Target, the chloroplastic translation initiation factor IF-1 from Ulvophyceae: MKKKNNVNGIQLPGIIEECLSNGMFRVTFENGFKALVHISGKIRRYSIRILLEDNVIVELSPYDLSRGRILYRINKKL

Starting binder, a 119-residue nanobody: EVQLVESGGGLVQPGRSLTLSCAASGFTSNSGFKGWYRQAPGKQRELVAAINDGSTYYADSVKGRFTISRDNAKNSIYLQMNSLRPEDTALYYCARTLEIAPWELTLVWGQGTQVTVSS

Numbering runs sequentially along each chain, without an antibody scheme. The site includes the target's N8 to P13 segment, where a loop enters a strand, and its L71 to N75 stretch, mostly another strand. Helix residues K42, I43 and Y46 also contribute, as do E30, N31, I48 and I57.

The starting binder meets the first segment with F33 of CDR1 and N52, S55 and Y57 of CDR2. In CDR3, W103 and L105 pair backbone to backbone with the second stretch, while framework residues Y37 and R45 reach target E30. All structures and binding outcomes here come from computation, not measurement.

## Round 1: N52H

Against the starting design, the N52H variant is predicted to bind more weakly. Binder N52 hydrogen bonds to the backbone of target G9 and rests against I10. A ring may not reproduce the amide's bonding geometry, but the variant has no reliable modelled pose to confirm this.

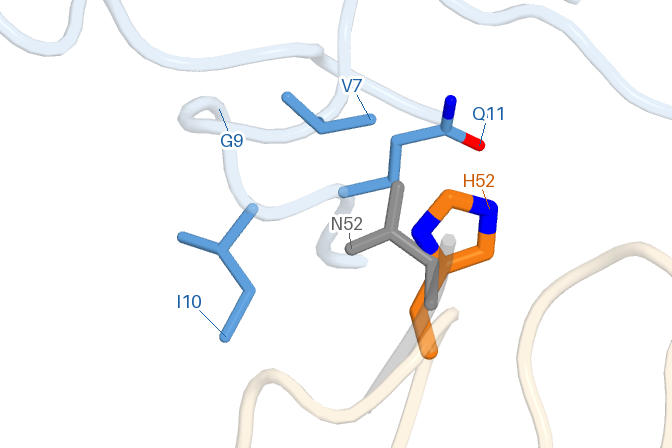
N52H, with the old side chain gray, the new one orange and target V7, G9, I10 and Q11 blue. Throughout, dashed lines are the polar contacts of just the one model drawn; a bond that most other predictions lack is treated as absent in the text.

## Round 2: D53E and Y57L

With D53E and Y57L in CDR2, the binder is expected to grip more loosely than the running best. D53 has no consistent partner, whereas Y57 covers target I10 and L12. Losing that cover is a plausible cause, though the variant cannot be placed confidently and neither mutation is tested alone.

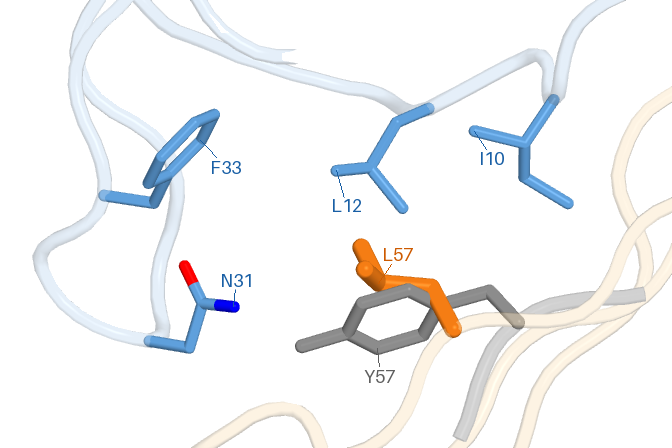
Y57L beside target I10, L12, N31 and F33.

## Round 3: L107N

The prediction is that L107N, in CDR3, weakens binding. The leucine only grazes target I74, and the variant's pose is uncertain, so contacts explain little. A polar amide may suit this hydrophobic edge poorly or unsettle the loop.

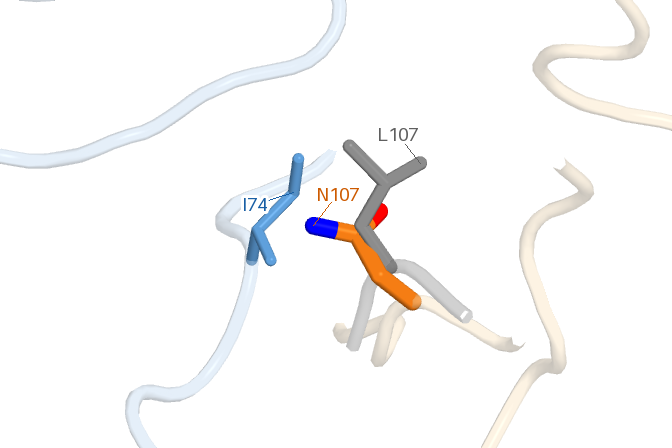
L107N beside target I74.

## Round 4: T56R

The T56R variant and the running best are predicted to bind about equally. Either side chain at this CDR2 position merely brushes target I10, which may be why a charge is tolerated. Binder E104 gains packing against target R73, but the mutation is not kept.

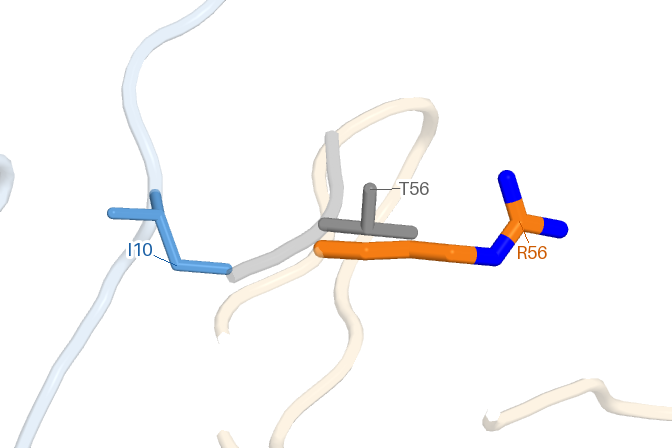
T56R near target I10.

## Round 5: A50V

Once A50V is made in CDR2, the modelled grip stays about the same. Valine presses against target I10 and L12, which alanine scarcely reaches. Meanwhile, binder F33 loses target L12 and binder I100 loses target L78, possibly cancelling the gain. A50 stays.

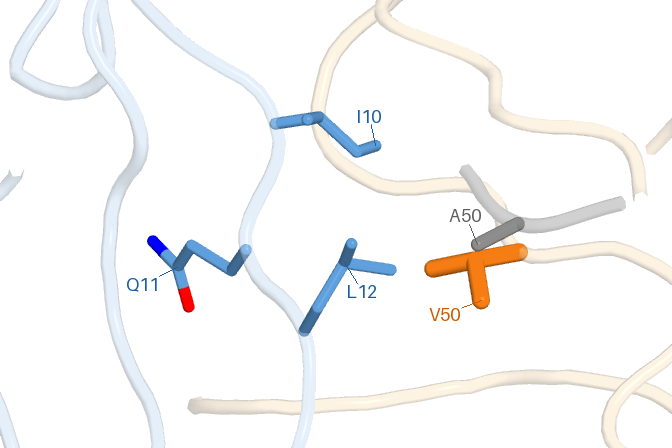
A50V with target I10, Q11 and L12.

## Round 6: N52M

N52M is predicted to weaken binding. Methionine's side chain cannot replace asparagine's hydrogen bond to the backbone of target G9. That is a reasonable explanation, though no dependable pose supports it.

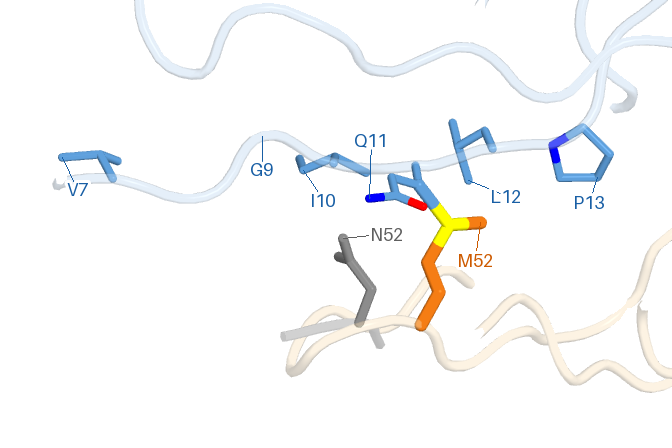
N52M with target V7 and G9 through P13.

## Round 7: F33W and W103D

Compared with the running best, the variant carrying F33W and W103D has weaker predicted binding and no clear pose. Binder F33 normally lies against target L12 and P13, and binder W103 against target K42, Y46 and Y72. Crowding at the first position or lost aromatic surface at the second could be responsible.

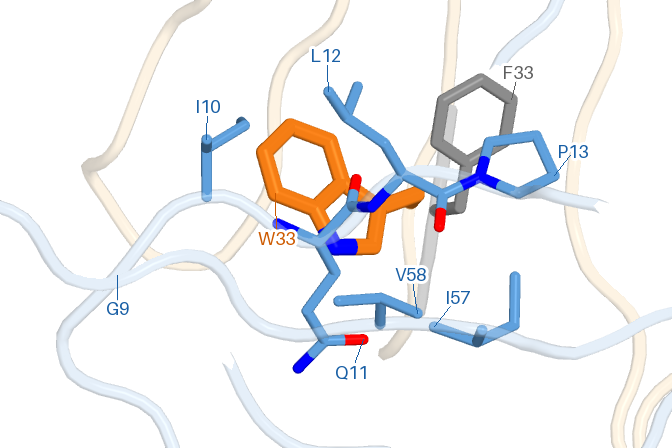
F33W, laid onto the earlier design's pose, with target G9 through P13, I57 and V58.

## Round 8: T56M and P102M

With T56M and P102M, the binder should hold about as tightly as the running best, according to the prediction. Position 56 still skims target I10. In CDR3, methionine settles against target Y46, where proline only grazes Y46 and I48, and binder E104 gains target N75. The added packing brings no evident benefit, and neither mutation is kept.

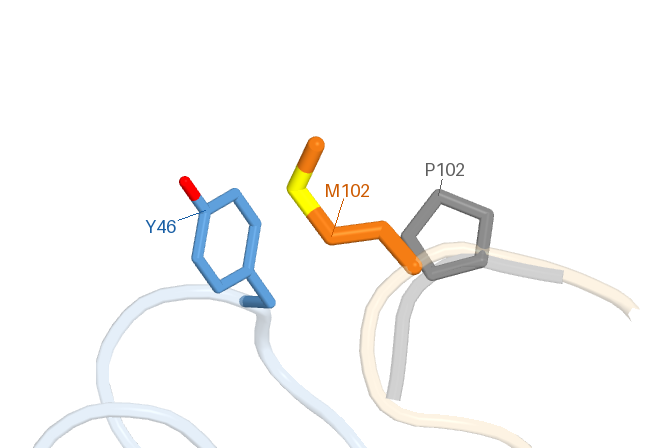
P102M beside target Y46.

## Round 9: S55T

S55T leaves computed binding essentially unchanged. Threonine retains a hydroxyl and, like serine, bonds to the backbone of target N8 while touching I10. The extra methyl appears to add little, so serine stays.

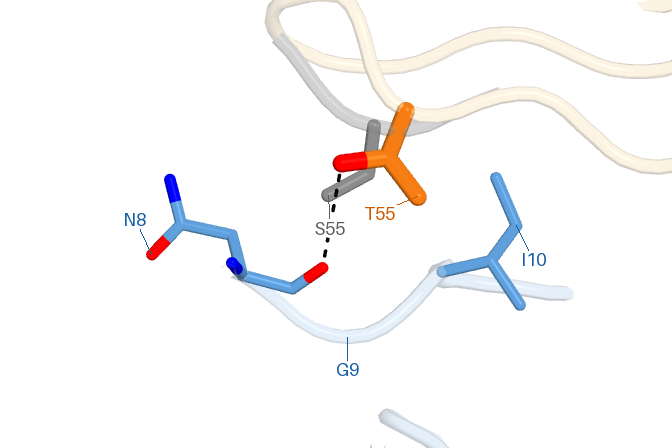
S55T with target N8, G9 and I10.

## Round 10: G32D and E104P

The variant with G32D and E104P is predicted to bind more weakly than the running best. G32, in CDR1, hardly reaches target Q11, while binder E104 forms a salt bridge with target R73. Proline removes that charge and may distort CDR3's paired backbone, but the pose is unresolved and G32D could contribute.

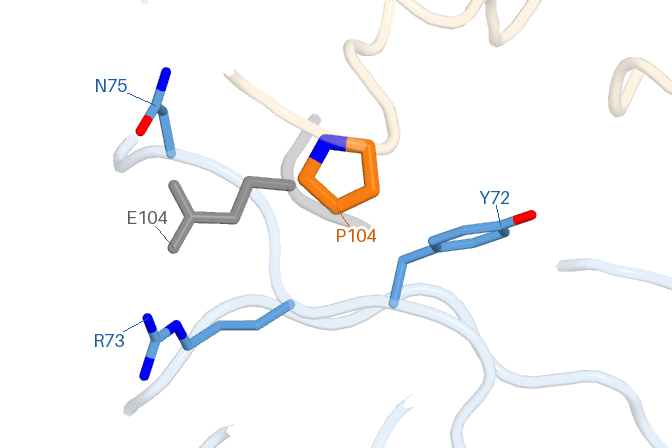
E104P with target Y72, R73 and N75.

## Round 11: N52P

Once N52P is made, the expected grip is looser. Proline lacks the amide that bonds to target G9 and also constrains the CDR2 backbone. Either could matter, as the variant yields no trustworthy pose.

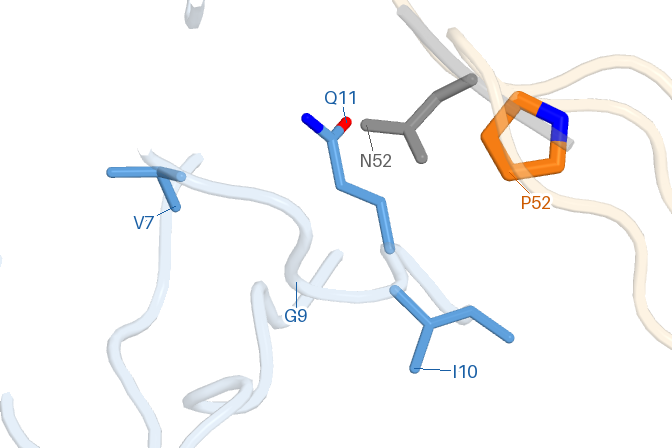
N52P with target V7, G9, I10 and Q11.

## Round 12: W103Y

The prediction is that W103Y strengthens binding, and it becomes the running best. Tyrosine keeps the backbone bond to target R73 and the packing on K42 and Y46, while trading Y72 for I43. Binder I100 loses target L78. The smaller ring may fit the helix better in this background.

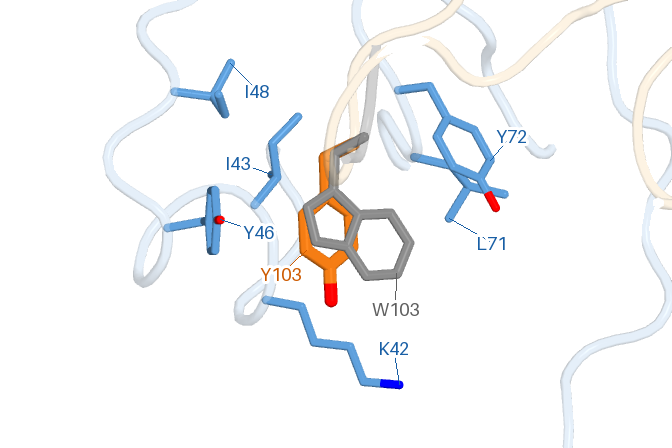
W103Y among target K42, I43, Y46, I48, L71 and Y72.

## Round 13: A50Q and Y103D

Against the new running best, the variant with A50Q and Y103D is predicted to bind far more weakly. Glutamine brings a polar group to a position near target I10 and L12, while aspartate removes the ring lying on target K42, I43 and Y46. Both look ill suited to nonpolar packing, but the pose is uncertain and their effects cannot be separated.

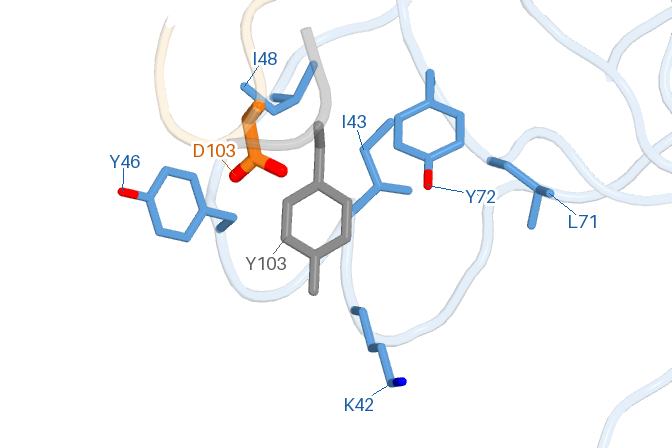
Y103D, laid onto the earlier design's pose, with target K42, I43, Y46, I48, L71 and Y72.

## Round 14: L105V

With L105V, the binder is expected to grip far more tightly, and the mutation is carried forward alongside Y103. Valine preserves the backbone bonds to target R73 and N75 and the contact with Y72, and adds I74. Its short, beta-branched side chain favors strand geometry, so it may steady the pairing while fitting snugly against the target.

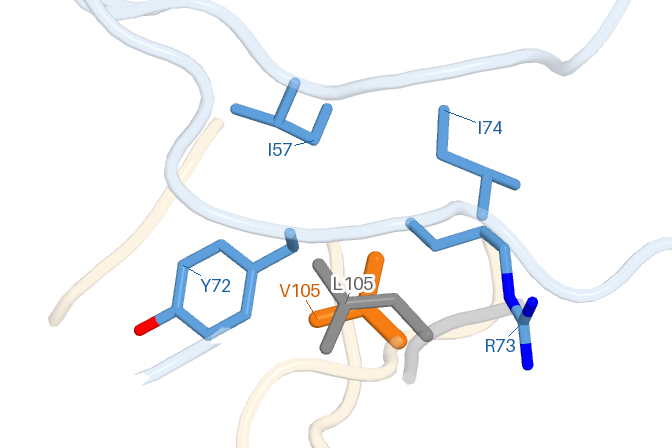
L105V with target I57, Y72, R73 and I74.

## Round 15: S55A and Y103W

Together, S55A and Y103W strengthen predicted binding, and both enter the running best. Alanine gives up the bond to target N8 but still touches I10. The restored tryptophan keeps target Y46 and the R73 backbone bond, exchanging K42 and I43 for I48.

Elsewhere, binder F33 gains target Q11, binder E99 gains target Y72, and the backbone of binder P102 bonds to target K42. Neither mutation is isolated, although the contrast with round 12 suggests that the preferred ring may depend on neighbors such as V105.

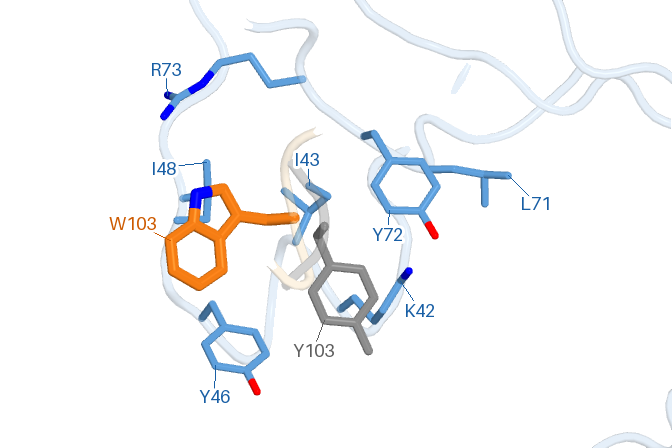
Y103W among target K42, I43, Y46, I48 and L71 through R73.

## Round 16: V105I

The V105I variant has weaker computed binding than the running best. Isoleucine retains valine's contacts and also reaches target I57, so the contacts alone do not explain the decline. Since leucine also trails valine, compact size may matter here in addition to branching.

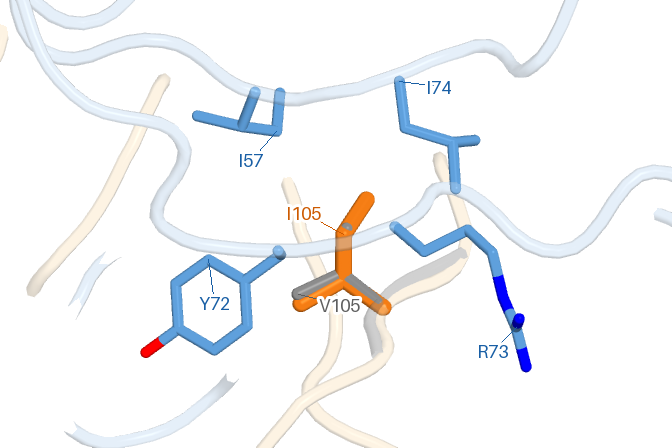
V105I with target I57, Y72, R73 and I74.

## Round 17: Y57K

After Y57K, the modelled grip is about as tight as before. Lysine still lies across target I10 and L12, presumably using its hydrocarbon stem in place of the ring. Binder framework residue L47 gains packing on target E30, while binder E104 loses packing on target R73. Tyrosine is retained.

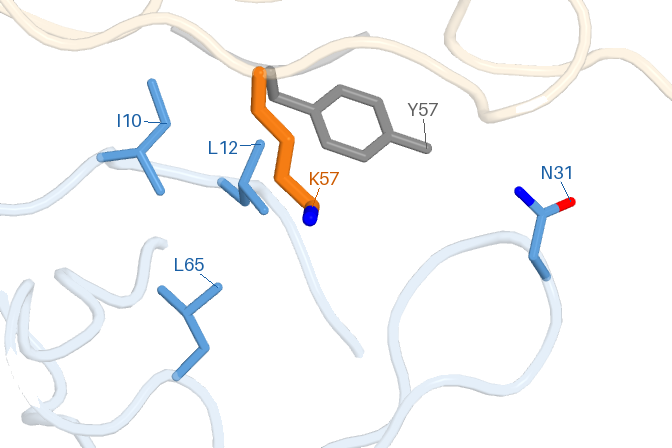
Y57K with target I10, L12, N31 and L65.

## Round 18: F33I and A50F

Combining F33I and A50F is predicted to weaken binding greatly. Isoleucine keeps only target Q11, and the new phenylalanine, replacing a marginal alanine contact, takes over L12 and P13. Binder N52 loses its bond to target Q11, and binder T97 loses target I57. Relocating the ring seems to disturb the surrounding fit, though neither mutation can be blamed alone.

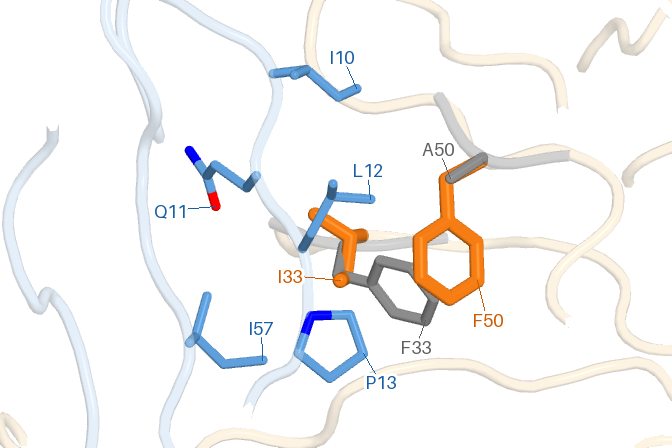
F33I and A50F with target I10 through P13 and I57.

## Round 19: G32N and N52R

The variant with G32N and N52R roughly matches the running best in predicted binding and is not adopted. Position 32 still only brushes target Q11. Arginine keeps the bond to target G9 and the packing on Q11, loses I10 and the Q11 backbone bond, and adds N8 packing and a salt bridge to target E59.

Binder D53 also bonds to target N8, while binder Y57 loses target I10. A long side chain can therefore fit at 52 in this background, perhaps because it still reaches the G9 backbone with a donor.

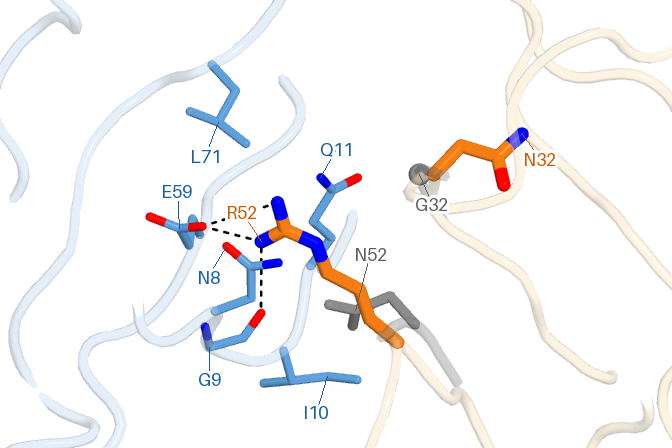
N52R and G32N with target N8 through Q11, E59 and L71.

## The best design and what the target favors

The best design overall comes from round 15: EVQLVESGGGLVQPGRSLTLSCAASGFTSNSGFKGWYRQAPGKQRELVAAINDGATYYADSVKGRFTISRDNAKNSIYLQMNSLRPEDTALYYCARTLEIAPWEVTLVWGQGTQVTVSS

It differs from the start by S55A and L105V, has a confidently modelled interface and is predicted to bind far more tightly.

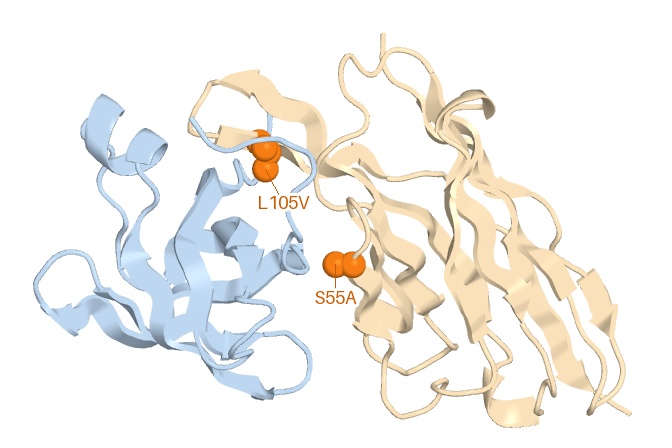
The final complex, with the target pale blue, the binder pale orange and side chains that differ from the start as orange spheres.

The predictions favor a CDR3 that pairs its backbone with target R73 and N75. The clearest preference is valine at binder position 105, against target Y72 and I74, where both leucine and isoleucine do less well. Position 103 suits an aromatic ring beside target Y46, either tyrosine or tryptophan depending on context. Binder L107 is worth retaining, as is probably E104 for its salt bridge to target R73.

Along target N8 to P13, the predictions favor binder F33, a small residue at 50 and a well-placed hydrogen bond donor at 52, normally asparagine. Position 55 can do without a hydroxyl, 56 is permissive, and 57 accepts tyrosine or lysine.

They argue against histidine, methionine or proline at 52 and asparagine at 107. Aspartate at 103, proline at 104 and moving the ring from 33 to 50 also look unfavorable, though that evidence comes only from paired mutations. Extra bulk that merely adds a contact brings no predicted gain at 50, 102 or 105.